Q: What is the target, and where does the binder sit?

A: The target is a cyclophilin-like domain-containing protein, possibly just one domain of it. The binder, a nanobody, sits against strands rich in aromatic residues and their neighboring loops. Every structure and binding effect here is computed, not measured.

Q: I number both chains sequentially, without an antibody scheme.

The target sequence is: MSLALIINGTTLHVTLANNSSAEELKKKLSSGNVTINMKDYSNFEKVGDLGFSLPTNDEDIHTDFGDLILYEGHYFVIYYDKNHWNFTKIGKIQNISQNELKKLLGSGNVTVTLKLGSN

The starting nanobody is: QVQLVESGGGVVQPGRSLRLSCAASGFIFIKSTMGWYRQAPGKQRELVASIIISSGNTYYADSVKGRFTISRDNSKNTMYLQMNSLKPEDTAVYYCAKSNKYYIEDRVDVWGQGTQVTVSS

Computed backbone of the complex, before any changes:
Amino acid sequence: MSLALIINGTTLHVTLANNSSAEELKKKLSSGNVTINMKDYSNFEKVGDLGFSLPTNDEDIHTDFGDLILYEGHYFVIYYDKNHWNFTKIGKIQNISQNELKKLLGSGNVTVTLKLGSN
Amino acid sequence: QVQLVESGGGVVQPGRSLRLSCAASGFIFIKSTMGWYRQAPGKQRELVASIIISSGNTYYADSVKGRFTISRDNSKNTMYLQMNSLKPEDTAVYYCAKSNKYYIEDRVDVWGQGTQVTVSS
């Protein structure tokens, strides 16, 4: 099973990280999709609250566009530019350019649905 | 011990500029989020700008976007706030702040003593 992000009717495919955070997220999604209302944080990330907690596996992470991040067990973060912090990686969006991702996410708030993918 | 020492405040006329400095010591500078808060008389302290020290990524309050620039010099463990086009409503005590959290608004761990900025004719 893989993960998919649905943004404005577009389905994006995600390669999941190999850690307990990603495994527990998959387990949650087997019970139903998760919809997250996300806000723009400055010019490099969208952030929203999962509505539940996941285990963390924090590492020194240099982010880039398409990186999916868990912060403090409950913030779900989609990066569309570079940053650096001690984060937990959930996965990486595949087959999209930075400009395509930024256009899809838009300049303000965005609603994102997480679901299990067919893999 | 952790210390934050602000400097550069003063009295200036509207439309002028000031540059604040915050010299930091006693912690690993590059592993922190830092920022400038301000507090006008009778008002609550508010975030003005913040910076992720390692990446240099910045955040600005809407009231200061395009006028203020936050920056840092990692070789001097110092954060700056360049304040251009100052207005009377920018009058406040400005505080340097440091957080171990990525989102500084979640928790400030250390405050400086503050430096007064007064914008008046």

How do they meet?

A: In the binder's CDR3, Y102 lies against target Y71, W85 and F87, and Y103 against target Y41, V47, Y71 and Y75. In CDR2, I52 rests on target W85, while S54, S55 and N57 hydrogen-bond along target K82 to H84. This design is the first baseline.

Q: What does N57R+Y102P do in round 1?

A: It is predicted to impair binding severely. In the baseline, binder N57 hydrogen-bonds to target K82 and N83, and binder Y102 to target E45, Y71, Y79 and N83. The variant cannot be placed reliably, so its contacts are unknown.

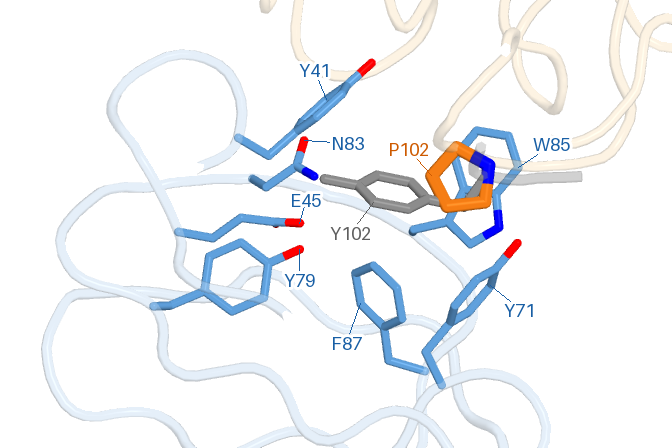
Y102P near target Y71, W85 and F87, with the old side chain gray, the new one orange and target residues blue. In every panel, a dashed line is a polar contact in that particular model; only those that persist from model to model count as bonds in the text.

Q: And Y102P alone in round 2?

A: Predicted affinity is again far lower, with no dependable model of the complex. Proline is enough to do the damage, probably because it constrains the loop and cannot fill the space among target Y71, W85 and F87.

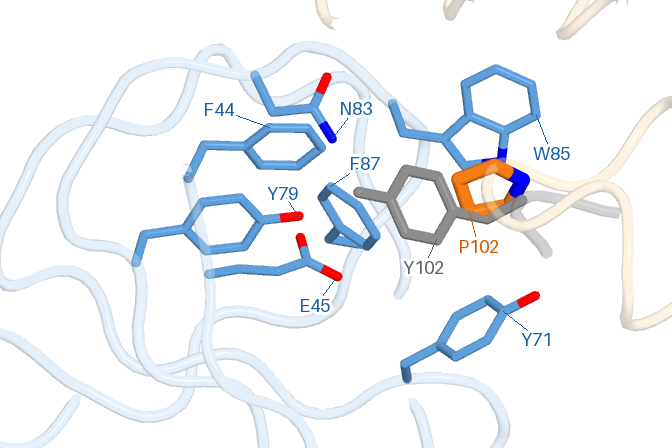
Y102P beside target E45, Y71, W85 and F87.

Q: How does T33L+Y103R fare in round 3?

A: It is predicted to bind much worse. Binder T33 only grazes target W85, whereas Y103 covers a hydrophobic patch and hydrogen-bonds to target E45. Putting a charge on that patch is a plausible cause, but the substitutions are not separated and the new pose is uncertain.

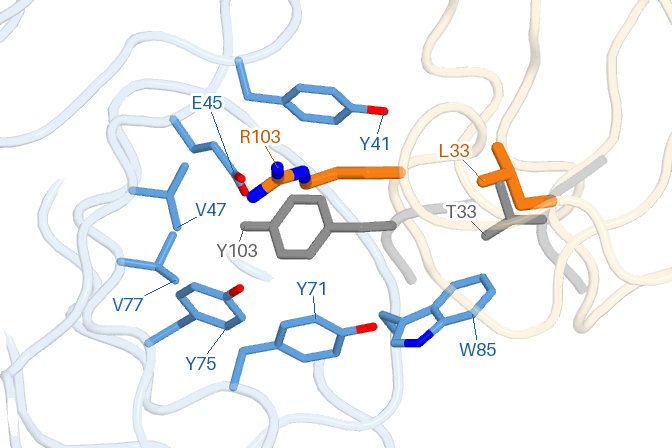
T33L+Y103R with target Y41, V47, Y75 and W85.

Q: What about N57E+Y102V in round 4?

A: The pair is computed to be strongly unfavorable, and no clear binding mode emerges. Valine may be too short for the aromatic pocket that tyrosine occupies, and glutamate may be repelled by target D81. The starting design remains the baseline.

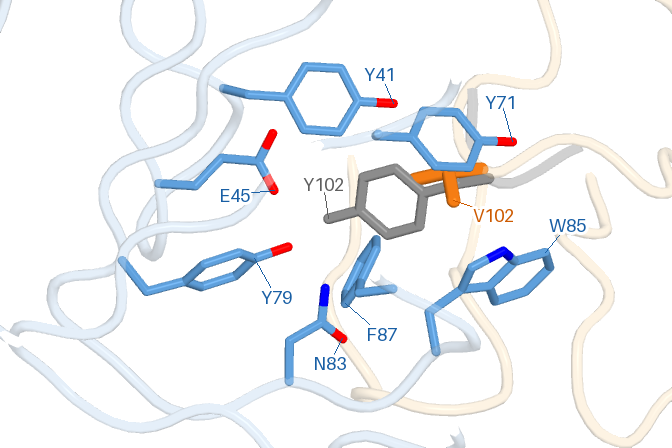
Y102V laid onto the earlier pose, near target Y71, W85 and F87.

Q: Round 5 brings Y59K+K101S. What happens?

A: Predicted affinity is higher, and this becomes the baseline. Binder K59 keeps the tyrosine's contact with target Y41 and adds S42. Binder S101 gives up a salt bridge to target E72 and only brushes the surface. Elsewhere, binder E105 gains packing and a hydrogen bond with target Y41, while binder S54 loses its bond to the target H84 side chain. A smaller residue may let CDR3 settle better, though neither substitution can take sole credit.

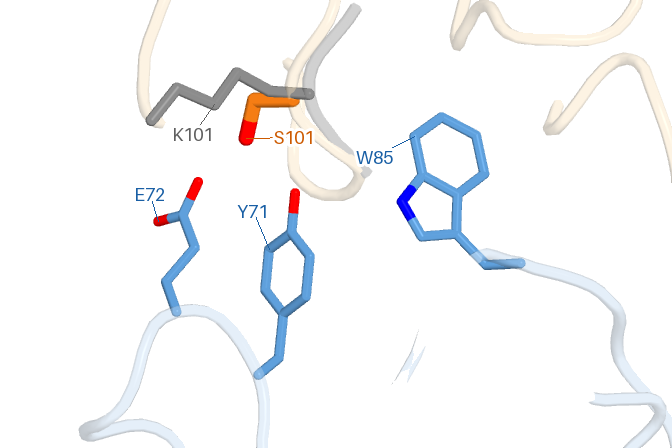
K101S beside target Y71, E72 and W85.

Q: What comes of N57R+N100S in round 6?

A: It is predicted to improve binding, and both substitutions carry forward. Binder R57 keeps its contacts with target F44 and the K82 backbone, and trades a hydrogen bond to N83 for a salt bridge with D81. Binder position 100 stays marginal to the interface. The charge pairing is the likelier explanation, but it is not isolated.

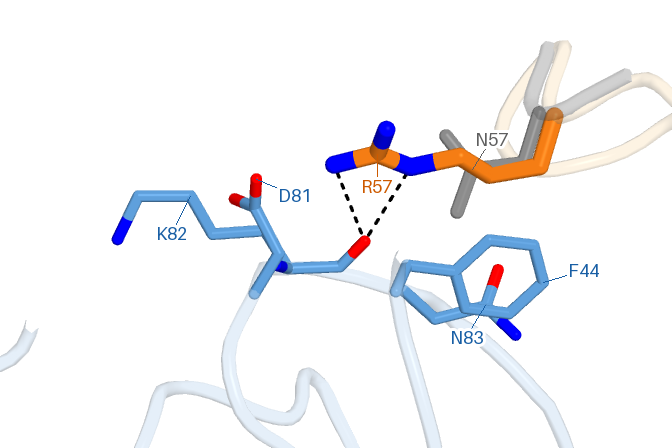
N57R with target F44, D81, K82 and N83.

Q: And Y102M in round 7?

A: This variant is predicted to bind better and becomes the baseline. Methionine loses the tyrosine's hydrogen bonds to target E45, Y79 and N83, yet still nestles against Y71, W85 and F87 and keeps the backbone bond to Y71. The lost bonds thus appear dispensable, and a flexible, nonpolar chain may fit between the rings more comfortably.

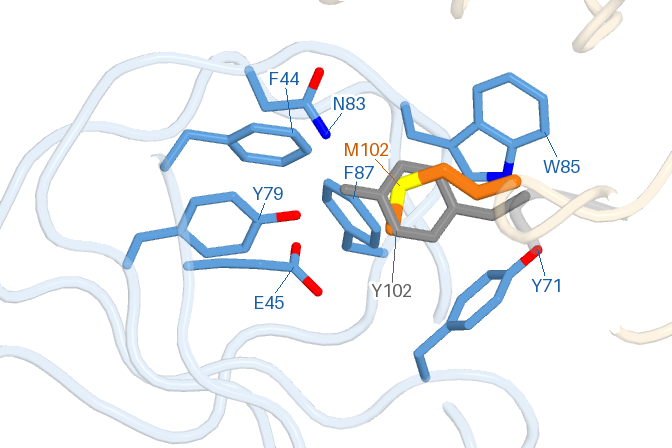
Y102M among target E45, Y71, Y79, W85 and F87.

Q: What does S50V do in round 8?

A: Predicted affinity is essentially unchanged, so the baseline keeps serine. Either residue at this CDR2 position only skims target Y41, which presumably leaves valine little to grip.

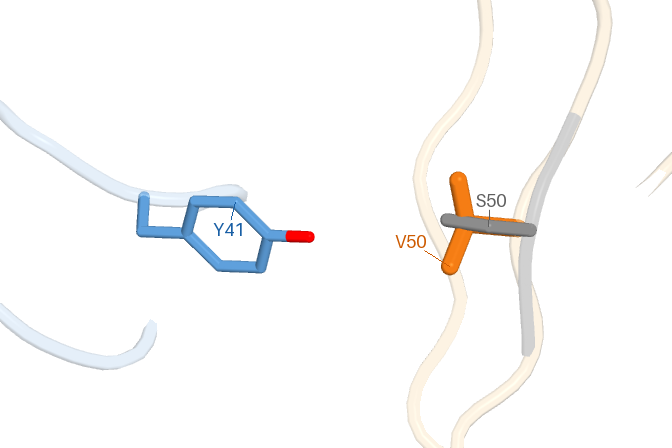
S50V beside target Y41.

Q: How about S32G+S100R in round 9?

A: It is computed to be highly unfavorable. Binder position 32 still grazes target W85, but R100 now reaches target F44, K82 and N83, where CDR2 normally sits. The baseline's salt bridge from binder R107 to target E72 also disappears. Together these changes suggest that the nanobody shifts on the site.

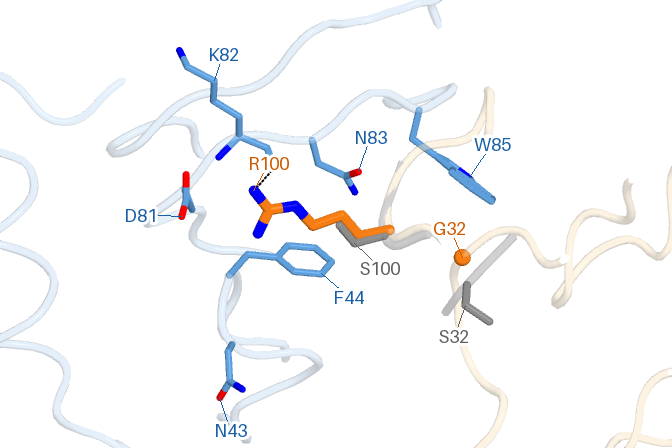
S32G+S100R with the old binder laid onto the new pose, near target F44, K82, N83 and W85.

Q: Round 10 is I52Q+R57D. What is the result?

A: The variant is predicted to bind far worse and has no trustworthy placement. Glutamine makes the contact with target W85 polar, while aspartate replaces the partner of target D81 with a like charge. Either could be responsible.

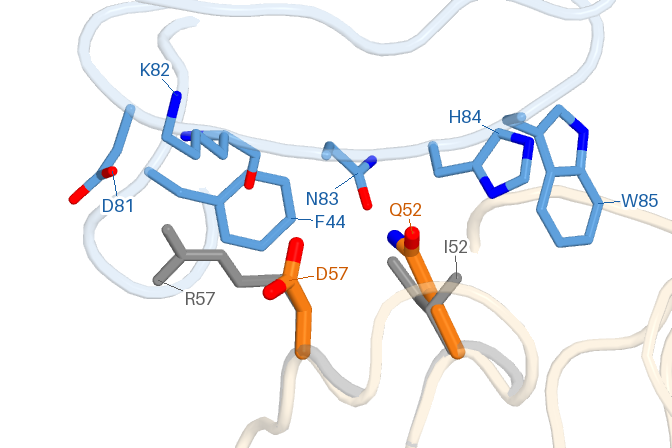
I52Q+R57D laid onto the earlier pose, with target F44, D81 and W85.

Q: And S101L+E105M in round 11?

A: Predicted affinity is much lower, and the new contacts cannot be read. Methionine is unlikely to reproduce the hydrogen bond from binder E105 to target Y41, and leucine may crowd the space beside target Y71, E72 and W85.

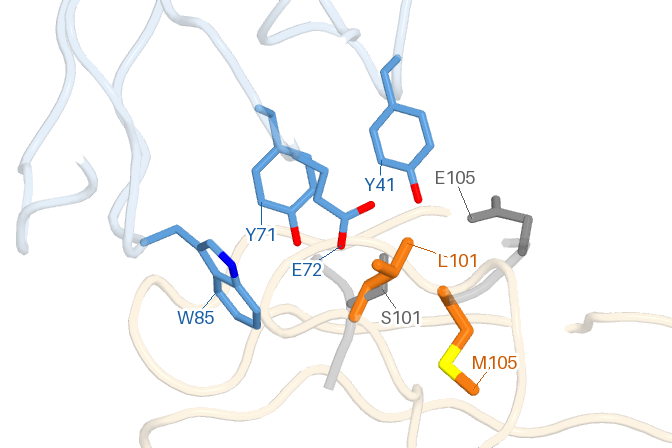
S101L+E105M laid onto the earlier pose, near target Y41, Y71, E72 and W85.

Q: What does K31I do in round 12?

A: It is predicted to impair binding greatly. In CDR1, K31 hardly reaches target W85, whereas I31 presses against Y71, W85 and F87. Binder M102 uses that same pocket in the baseline, so the added contacts may reflect a different, poorer pose.

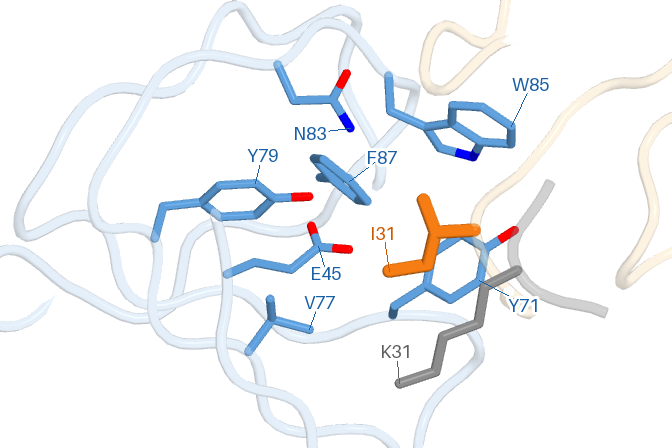
K31I with the old binder laid onto the new pose, beside target Y71, W85 and F87.

Q: How does M102F fare in round 13?

A: It is computed to be very unfavorable, with no reliable pose. A rigid ring may suit methionine's pocket poorly unless it has tyrosine's hydroxyl to bond with target E45, Y79 and N83, though no contacts confirm this.

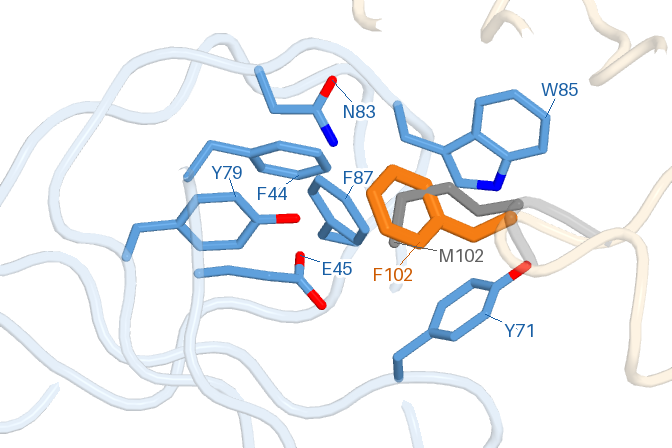
M102F laid onto the earlier pose, among target E45, Y71, Y79, N83 and W85.

Q: And M102W in round 14?

Q: Before that substitution, round 14 is in fact I52D. What does it do?

A: This variant is predicted to bind much worse. Aspartate still lies against target W85, but binder S54 and S55 lose their hydrogen bonds to target H84 and N83. A charge against the tryptophan ring probably unsettles this stretch of CDR2, and a new contact between binder D106 and target Y75 does not compensate.

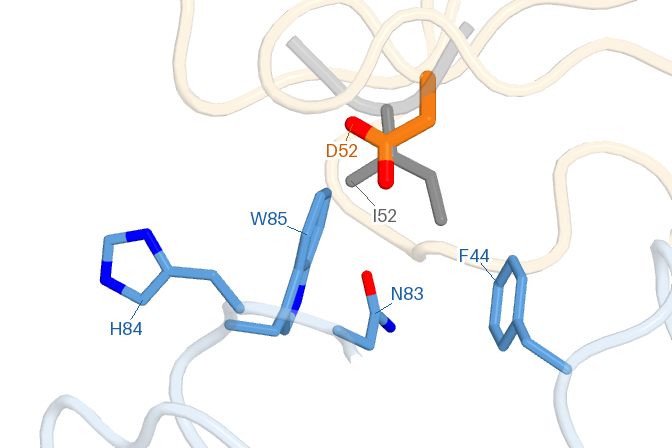
I52D with target N83, H84 and W85.

Q: What about M102W in round 15?

A: Predicted affinity is far lower, and the model settles on no convincing complex. Tryptophan is probably too bulky and rigid for the gap that methionine fills between target Y71, W85 and F87.

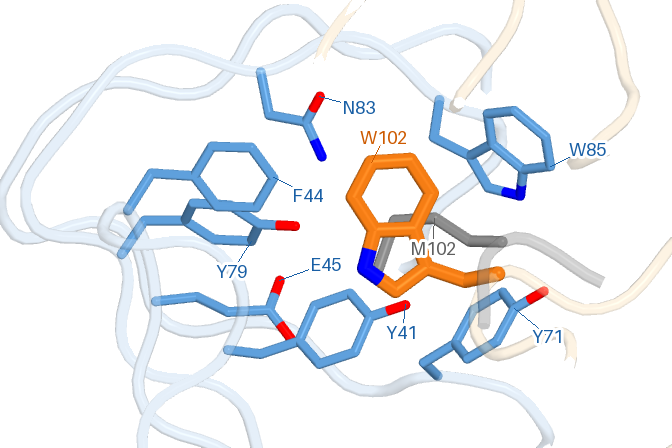
M102W near target F44, Y71, Y79 and W85.

Q: Round 16 is R57N+M102Q. What happens?

A: The pair is predicted to impair binding sharply. Binder N57 regains its hydrogen bond to target N83 but forfeits the D81 salt bridge. Binder Q102 keeps methionine's contacts and also bonds to N83. Meanwhile, binder I52 gains packing with target F44, and binder E105 loses packing with target Y41. The cost may come from the missing salt bridge, from burying an amide among rings, or from both.

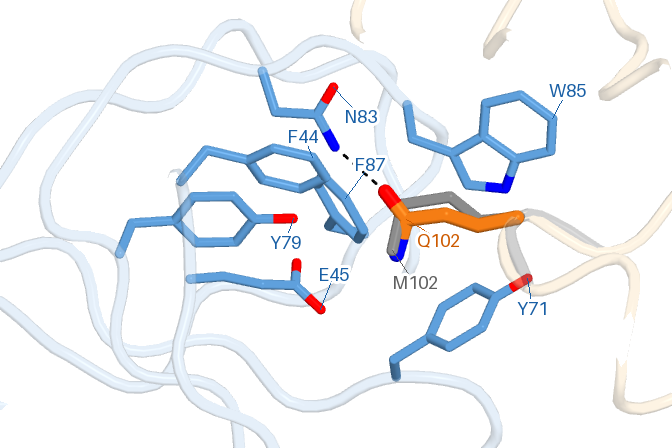
M102Q among target Y71, N83, W85 and F87.

Q: And M102P+R107N in round 17?

A: It is computed to be strongly unfavorable. Proline still meets target Y71 and W85 but loses F87, and the backbone hydrogen bond moves from Y71 to Y41. Binder N107 has no lasting contact to replace the salt bridge with target E72, and binder Y103 and D106 let go of target Y75. CDR3 appears to be displaced.

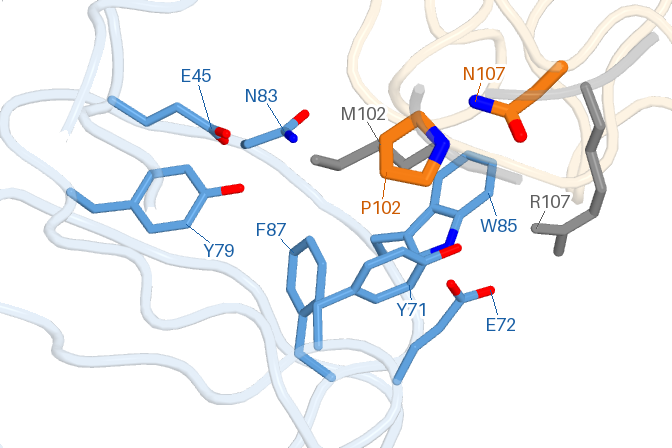
M102P+R107N with target Y71, E72, W85 and F87.

Q: What does M102S do in round 18?

A: The variant is predicted to bind far worse, and its position is unresolved. Serine is likely too small and polar to replace methionine against the target's aromatic rings.

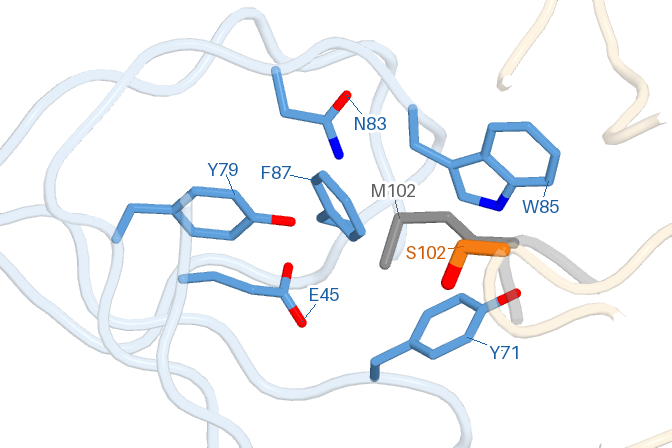
M102S laid onto the earlier pose, near target Y71, W85 and F87.

Q: How does S100W+E105M fare in round 19?

A: Predicted affinity is much lower, with no credible pose to inspect. Tryptophan may not fit where serine skims target Y71 and W85, and methionine removes the carboxylate that bonds to target Y41. Their effects cannot be separated.

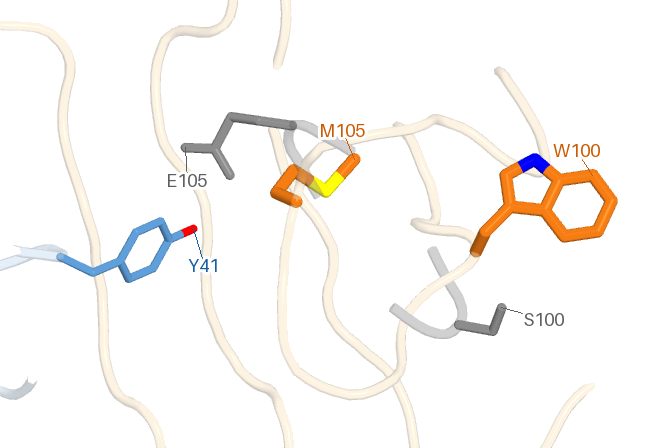
S100W+E105M laid onto the earlier pose, beside target Y41.

Q: Which design is best overall?

A: It is the round 7 baseline, carrying N57R+Y59K+N100S+K101S+Y102M. It is predicted to bind far better than the start, and its interface is modelled with confidence.

Its sequence is: QVQLVESGGGVVQPGRSLRLSCAASGFIFIKSTMGWYRQAPGKQRELVASIIISSGRTKYADSVKGRFTISRDNSKNTMYLQMNSLKPEDTAVYYCAKSSSMYIEDRVDVWGQGTQVTVSS

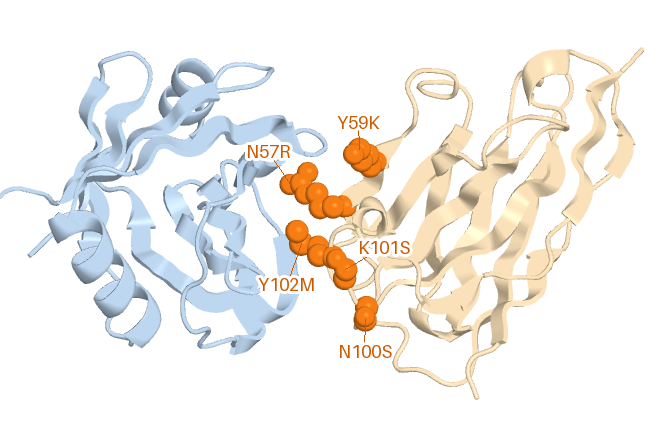
The whole final complex, with the target pale blue, the binder pale orange and side chains that differ from the start as orange spheres.

Q: What does this target want from a binder?

A: In CDR3, the predictions favor a flexible, nonpolar methionine at 102 against target Y71, W85 and F87, with tyrosine second best. The favored design also has aromatic Y103 on the neighboring hydrophobic patch, E105 bonding to target Y41, R107 pairing with target E72, and small serines at 100 and 101. In CDR2, it has nonpolar I52 on target W85, R57 opposite target D81, and K59 along target Y41 and S42. Apart from 52 and 102, these preferences rest on paired substitutions and are less certain.

The predictions argue against proline, serine, phenylalanine or tryptophan at binder 102, aspartate at 52 and isoleucine at 31. More tentatively, they disfavor acids at 57, bulk at 100, and valine or glutamine at 102.